How do you cover a greasy patch of protein when charged groups are scattered through it? That is the problem on subunit C of bacterial NADH-quinone oxidoreductase, our target. Its site mixes aromatic and aliphatic side chains with acids and bases, and burying those charges is costly unless they find partners. The structures and binding effects we will discuss are all computed; none is measured.

Here is the target: MTPEQLEQKLRERFDDAIVATRVGLNGLEVSIAPQRLVEVCRFLRDEPDLDFNFLRCLSAVDWLKDGEFEVVYHLFSFRHRHELVIKVRVPRHDPRVPSVASVWRTANWHEREAYDLMGIVFEGHPDLRRLFMPEGWVGHPLRKDYVHDIERFDDEYAEKIRRGEIR

And here is our starting design, a helical minibinder of 74 residues: GERERILREAKEAEEELRRLVDLYNETGDPKYKEEIKRVYRKFVFKYHRVFYRLGSPHGGFDPELLLQIKEIAD

The predicted pose of the binder on its target:
């Protein structure tokens, strides 16, 4: 399906769940009301013409100035060779997103990474715990207002920033 | 420029992580598990925000390798 066909298919069933759409570098991007996320994802996986059977990536974005986190789901269909981006935004002060681990098994690990590094809570996740940070770690190091642990955790990285080798 | 350099460094990190994953799968030695976790964290802290801006959601990494890394970290 083309981006236009994908949007039409989604709006026929879920027009009231769609907050916004756009076409970006990775094709169609659809922003969804968080409480409708699981049912939309299940539809995307199960419809024969959609068949989004592969969650390629889950990204967490800190929109600190807006007081929100965004979760970005990069979907692919091996059968149809089409892609789709799903987005949800939640309040930064209460960052709960429904888990899609029941839709794609790999979402289990992707959600744990986002929880670990950004502090987004995936409701209904079967075992939501840290994945990459050392035991006993305090805080979520990908948050834009997190400063302390970058310097203590990876002084080589901090040194490159000070020398201007990365921005 | 800087964009090309960052993508090149991402490829180098991917190659190192693939080598470590292969070593872990061959040996089962937990030192490679800990090294995979450390290298991945360093990479994510360095480039997470850049990859979002560049429209490269997984940093150009092979999605299968990303899943292996997370499975091993578990």
């Amino acid at each position: 399906m083309t981006p236009e066909q994908l949007e039409q298919k989604l709006r026929e069933r879920f027009d009231d769940a769609i907050v916004a759409t756009r076409v970006g570098l990775n094709g169609l991007e659809v922003s969804i009301a968080p409480q409708r996320l699981v049912e939309v994802c299940r539809f995307l996986r199960d419809e024969p013409d959609l068949d989004f059977n592969f969650l390629r990536c889950l990204s967490a974005v800190d929109w600190l100035k807006d007081g929100e986190f965004e979760v970005v789901y990069h979907l692919f269909s091996f059968r149809h060779r089409h892609e789709l981006v799903i987005k949800v935004r939640v309040p930064r002060h209460d960052p709960r997103v429904p888990s899609v681990a029941s839709v794609w098994r790999t979402a289990n690990w992707h959600e744990r990474e986002a929880y670990d590094l950004m502090g987004i809570v995936f409701e209904g996740h079967p075992d939501l715990r840290r994945l990459f940070m050392p035991e006993g770690w305090v805080g979520h190091p990908l948050r834009k207002d997190y400063v302390h642990d970058i310097e203590r955790f990876d002084d080589e990285y901090a040194e490159k920033i000070r020398r201007g080798e990365i921005r | 420029g800087e964009r090309e350099r960052i993508l090149r460094e991402a490829k180098e990190a991917e190659e190192e992580l693939r080598r470590l994953v292969d070593l872990y799968n061959e040996t089962g030695d937990p030192k490679y598990k800990e090294e995979i976790k450390r290298v991945y964290r360093k990479f994510v802290f360095k480039y997470h925000r850049v990859f979002y801006r560049l429209g490269s959601p997984h940093g150009g990494f092979d999605p299968e390798l990303l899943l292996q890394i997370k499975e091993i970290a578990d």

Each round makes substitutions in the best binder so far, which we call the incumbent.

## Round 1: Position 40

We begin with Tyr40 to His, on the binder's second helix. The tyrosine hydrogen-bonds to target Glu113 and rests against target Phe132. The variant shows sharply reduced predicted binding and is dropped. No reliable bound structure emerges, so we can only infer that histidine is too short to replace the tyrosine's hydroxyl.

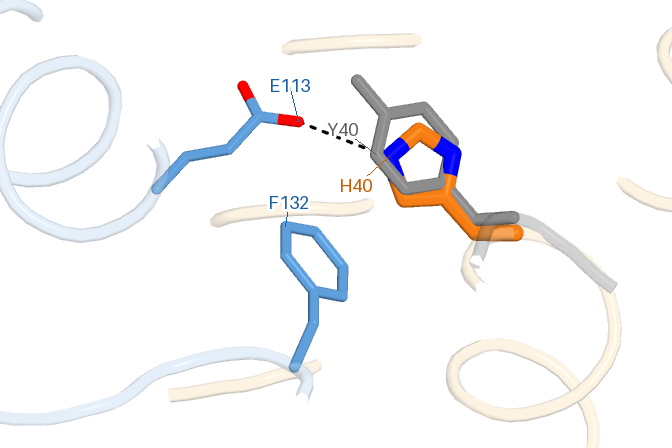
Tyr40 to His beside target Glu113 and Phe132, with the old side chain gray, the new one orange and target residues blue. Only one of the repeated predictions is pictured each time, with dashes for its possible hydrogen bonds; the discussion ignores those that don't recur across predictions.

## Round 2: Positions 67, 70 and 71

On the third helix, we change Leu67 to Asp, Lys70 to Arg and Glu71 to Phe. Leu67 touches target Thr106, Glu71 touches target Trp109, and Lys70 bonds to target His110 and Glu113. Judged against the incumbent, the modelled hold is far looser. The variant cannot be placed with confidence, and we cannot single out a culprit.

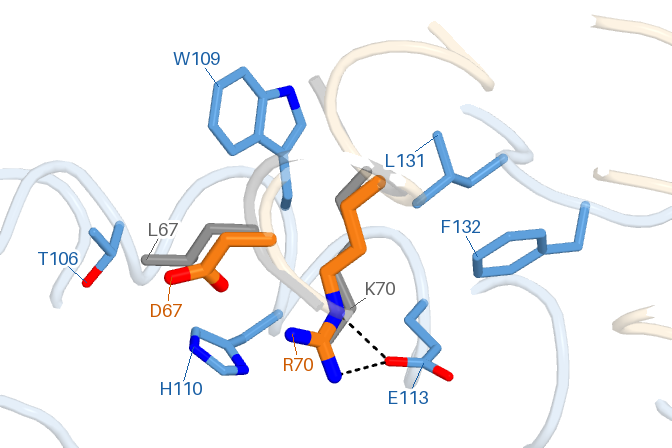
Lys70 to Arg and Leu67 to Asp, with target Thr106, Trp109, His110 and Glu113.

## Round 3: Position 52

Now take Tyr52 to Trp, on the second helix, where the tyrosine leans on target Val61. This binder is predicted to bind about as strongly as the incumbent, so tyrosine stays. The larger ring also reaches target Ser59 and Val72, apparently to little net benefit.

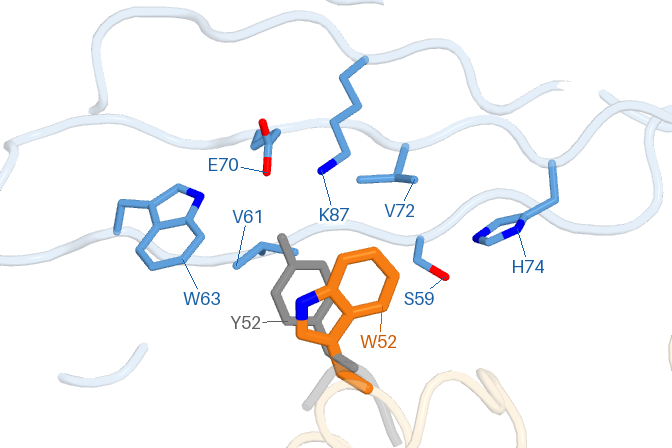
Tyr52 to Trp among target residues including Ser59, Val61 and Val72.

## Round 4: Positions 2, 48 and 73

Next come Glu2 to Arg, His48 to Asp and Ala73 to Ile, one per helix. Glu2 has no lasting target partner. His48 hydrogen-bonds to the backbone of target Ala60 and touches Leu142, while Ala73 lies against target Leu131 and Phe132. In the model, this trio seems to strongly disfavor complex formation. There is no dependable structure; a buried aspartate or a crowded isoleucine could be responsible.

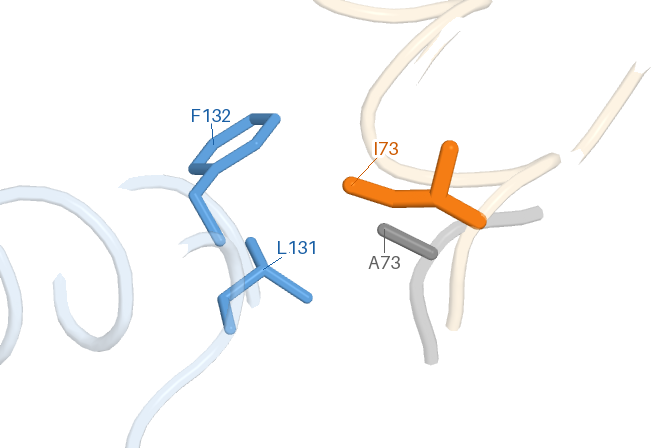
Ala73 to Ile beside target Leu131 and Phe132.

## Round 5: Position 41

Consider Arg41 to Met, on the second helix. The arginine lies along target Phe132, Met133 and Pro134, hydrogen-bonding to the backbone of the first. The prediction is strongly affinity-enhancing, and we have a new incumbent.

Methionine settles against target Leu117 and Phe132. These greasy neighbours probably suit a flexible, nonpolar chain better than a charge that must shed water, even at the price of a hydrogen bond.

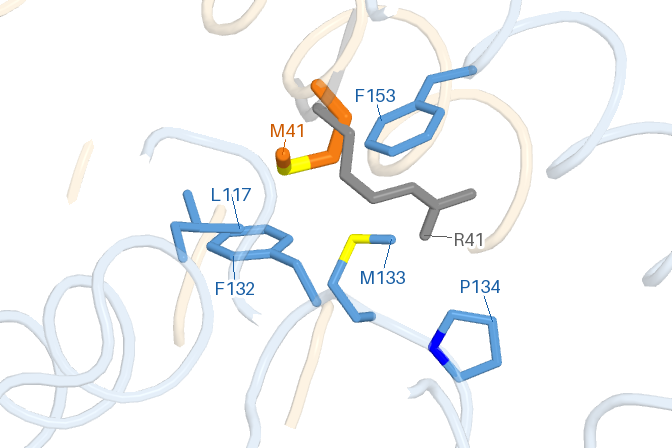
Arg41 to Met, with target Leu117, Phe132, Met133, Pro134 and Phe153.

## Round 6: Positions 41, 73 and 74

We try Met41 to Glu, Ala73 to Lys and Asp74 to Met. Met41 and Ala73 both touch target Phe132, and the binder's terminal Asp74 forms salt bridges with target Arg112 and Arg129. The computed verdict is greatly weakened binding, with no trustworthy bound arrangement. Plausibly it hurts both to put charges against nonpolar surface and to deprive the arginines of their partner, but we cannot separate the effects.

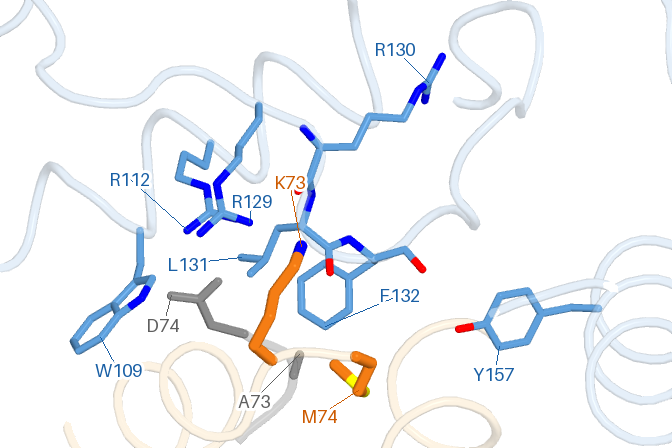
Asp74 to Met and Ala73 to Lys, laid onto the earlier design's pose, near target Trp109, Arg112, Arg129 and Phe132.

## Round 7: Positions 15, 22 and 56

Here we make Glu15 to Lys and Asp22 to Asn in the first helix, and Ser56 to Ile in a loop. None of the old residues steadily touches the target. The variant shows improved predicted binding, and all three substitutions carry forward.

The new residues make no steady contact either. Elsewhere, binder Lys37 regains contact with target Phe132, and binder Asp74 loses a hydrogen bond to target Trp109. The contacts do not explain this gain.

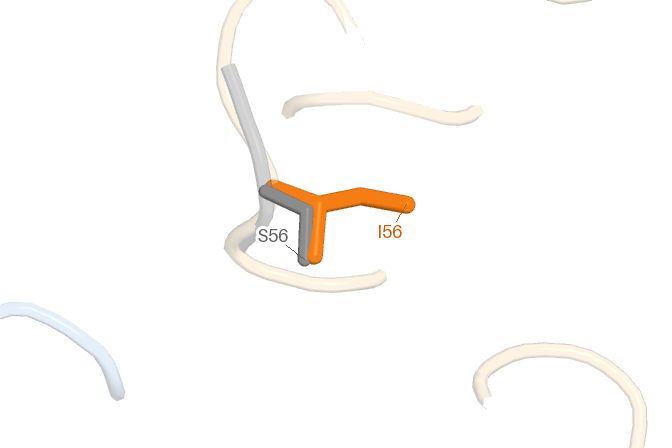
Ser56 to Ile, with no target residue near enough to draw.

## Round 8: Positions 45, 57 and 67

Now we change Phe45 to Trp, Pro57 to Met and Leu67 to Ser. Phe45 nestles among target Met133, Pro141, Leu142, Ile150 and Phe153. Pro57, in the loop, meets target Cys57 and His74, and Leu67 meets target Thr106. Against the incumbent, the predicted hold is much looser.

Tryptophan and methionine find additional neighbours, but serine only grazes target Trp109, and the binder's loop loses hydrogen bonds to target Asn26 and Glu113. Added bulk may disturb the fit, or the leucine may be missed.

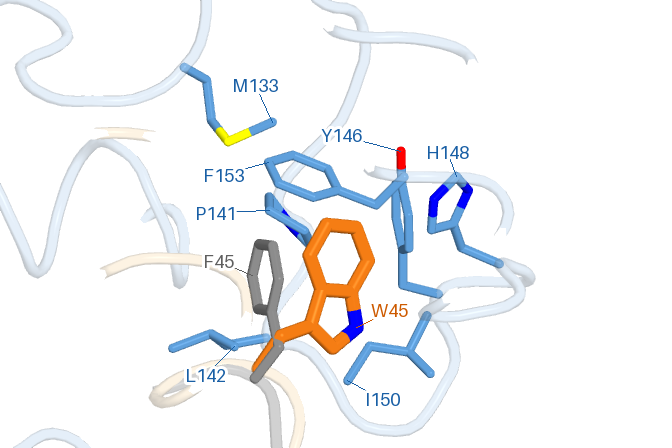
Phe45 to Trp among target residues including Met133, Leu142, Tyr146, His148 and Phe153.

## Round 9: Positions 52, 58 and 70

We evaluate Tyr52 to Gly, His58 to Tyr and Lys70 to Tyr. Tyr52 covers target Val61 and Val72, while His58 and Lys70 both bond to target Glu113. This binder is expected to bind more weakly than the incumbent.

The binder shifts position. Its Tyr70 hydrogen-bonds to target His110 and Glu113, and its Tyr58 touches target Cys57, but glycine leaves the valines behind. That lost packing is one possible cause.

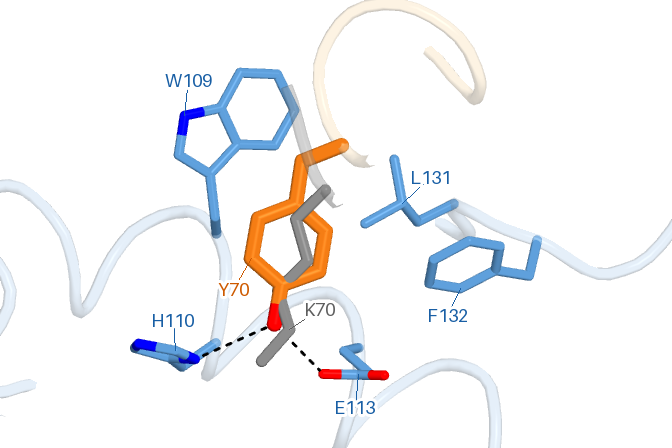
Lys70 to Tyr, with target Trp109, His110, Glu113, Leu131 and Phe132.

## Round 10: Position 69

What about Ile69 to Met? This third-helix isoleucine sits against target Phe132. Relative to the incumbent, the substitution seems to disfavor the modelled complex. Methionine reaches the same ring, but binder Ala73 loses touch with target Leu131. Perhaps the stiffer, branched isoleucine supports the local fit better.

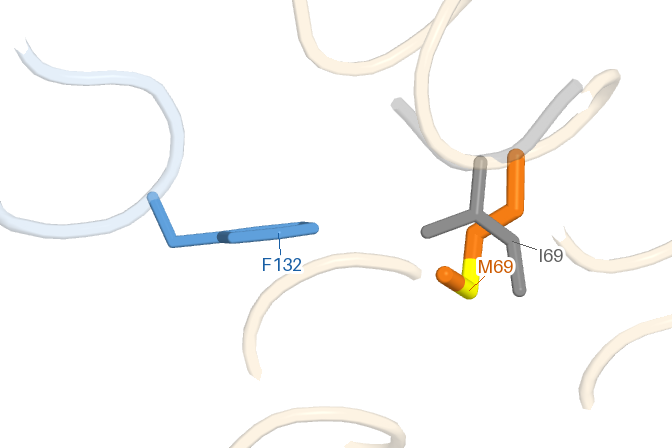
Ile69 to Met beside target Phe132.

## Round 11: Positions 30, 53 and 58

We combine Pro30 to Glu and Arg53 to Glu, on the second helix, with His58 to Asn in the loop. Pro30 has no steady partner, Arg53 brushes target Leu25, and His58 hydrogen-bonds to target Glu113. The set is computed to be affinity-enhancing and gives us a new incumbent.

Binder Asn58 hydrogen-bonds to the backbone of target Arg56 and rests on Cys57, while binder Tyr52 gains a hydrogen bond to target Glu70. The new glutamates make little or no contact. Asparagine is a tempting explanation, but the credit belongs to the set.

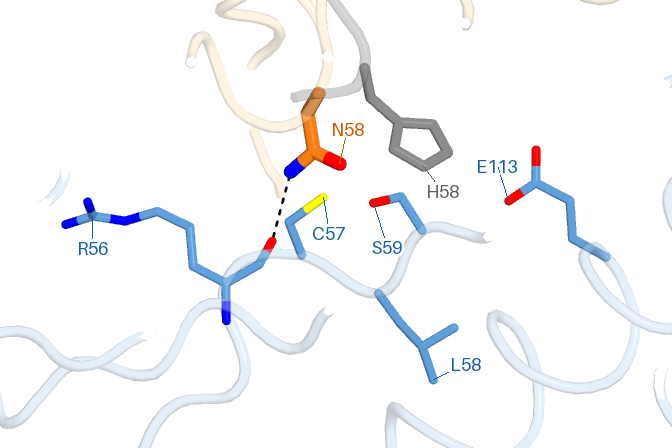
His58 to Asn, with target Arg56, Cys57, Leu58, Ser59 and Glu113.

## Round 12: Position 58

Next is Asn58 to Pro, replacing the residue that meets target Arg56 and Cys57. The predicted call is binding far weaker than the incumbent's. Proline touches target Ser59 instead, and binder Pro57 slips off target Cys57. Proline cannot donate a hydrogen bond and restricts the backbone; either could unsettle this loop.

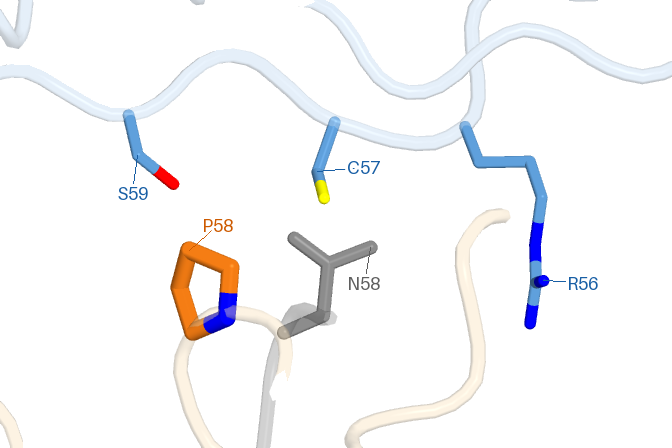
Asn58 to Pro beside target Arg56, Cys57 and Ser59.

## Round 13: Positions 30, 38 and 71

We change Glu30 to Tyr, Arg38 to Asn and Glu71 to Ile. Glu30 skims target Arg167, Arg38 pairs with target Asp154 and leans on Tyr157, and Glu71 touches target Trp109. The variant shows essentially unchanged predicted binding and is not kept. Isoleucine still meets target Trp109, while the other two make no steady contact. The salt bridge may be worth little, or its loss may be offset.

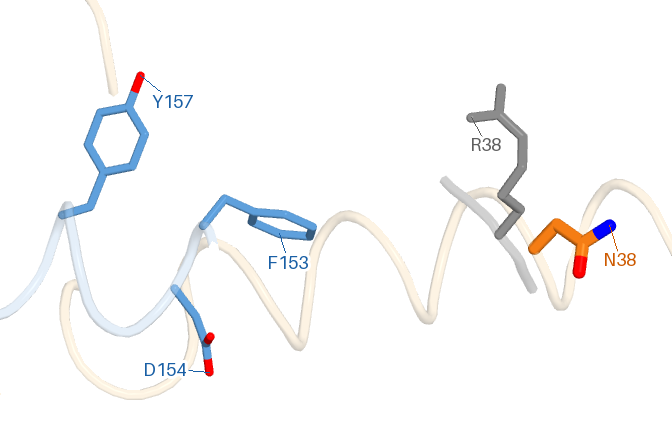
Arg38 to Asn near target Phe153, Asp154 and Tyr157.

## Round 14: Position 42

Take Lys42 to Gln, where the second helix just brushes target Asp154. The modelled hold is neither firmer nor looser, so lysine stays. Glutamine finds no lasting partner, suggesting that the original contact matters little.

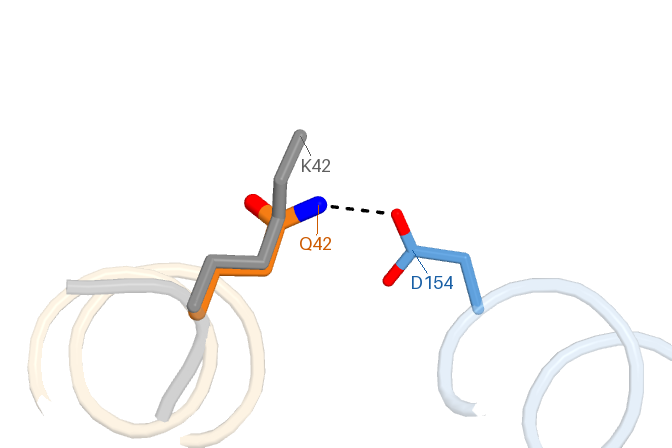
Lys42 to Gln near target Asp154.

## Round 15: Position 70

Here is Lys70 to Tyr by itself. The lysine bonds to target His110 and Glu113 and lies against Trp109, Leu131 and Phe132. This binder is predicted to bind about as strongly as the incumbent, which we retain.

Tyrosine keeps those neighbours and hydrogen-bonds to both polar partners, apparently making up for the salt bridge. That points toward positions 52 or 58 in round 9, although the surrounding design has since changed.

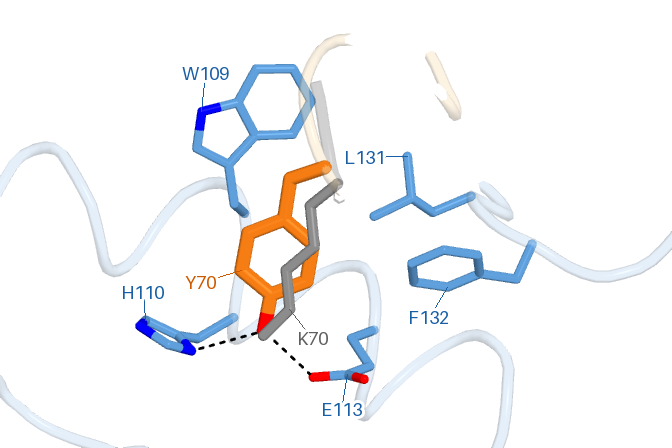
Lys70 to Tyr among target Trp109, His110, Glu113, Leu131 and Phe132.

## What this target wants

The best design comes from round 11 and is predicted to bind far better than the start. It carries the new residues Lys15, Asn22, Glu30, Met41, Glu53, Ile56 and Asn58.

Its sequence is: GERERILREAKEAEKELRRLVNLYNETGDEKYKEEIKRVYMKFVFKYHRVFYELGIPNGGFDPELLLQIKEIAD

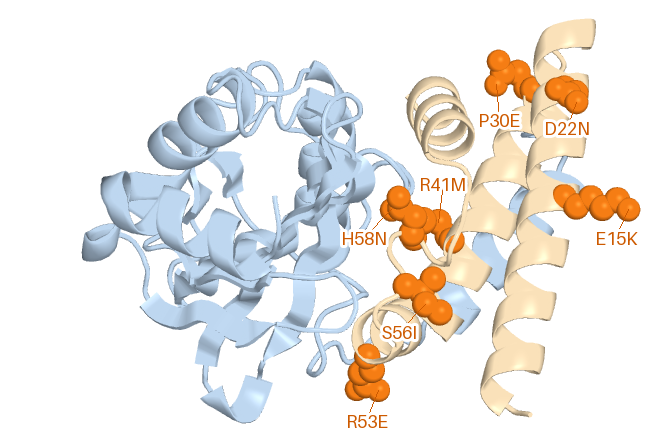
The final complex, with the target pale blue, the binder pale orange and side chains that differ from the start as orange spheres.

The predictions favor a nonpolar centre, most clearly binder Met41 against target Leu117 and Phe132. Binder Ile69 suits that same ring better than methionine does. Binder Phe45, Leu67 and Ala73 extend the packing, though we only see them changed in combinations.

Around that centre, the predictions favor well-placed polar groups on the binder: Tyr40 for target Glu113, Asn58 for the backbone of target Arg56, and lysine or tyrosine at 70 for target His110 and Glu113. Binder position 52 accepts tyrosine or tryptophan. The best model also keeps binder His48 against the target backbone and binder Asp74 between target Arg112 and Arg129.

The predictions argue against histidine at binder position 40, proline at 58 and charge at 41, and they give us no reason to enlarge a side chain merely to touch more of the target.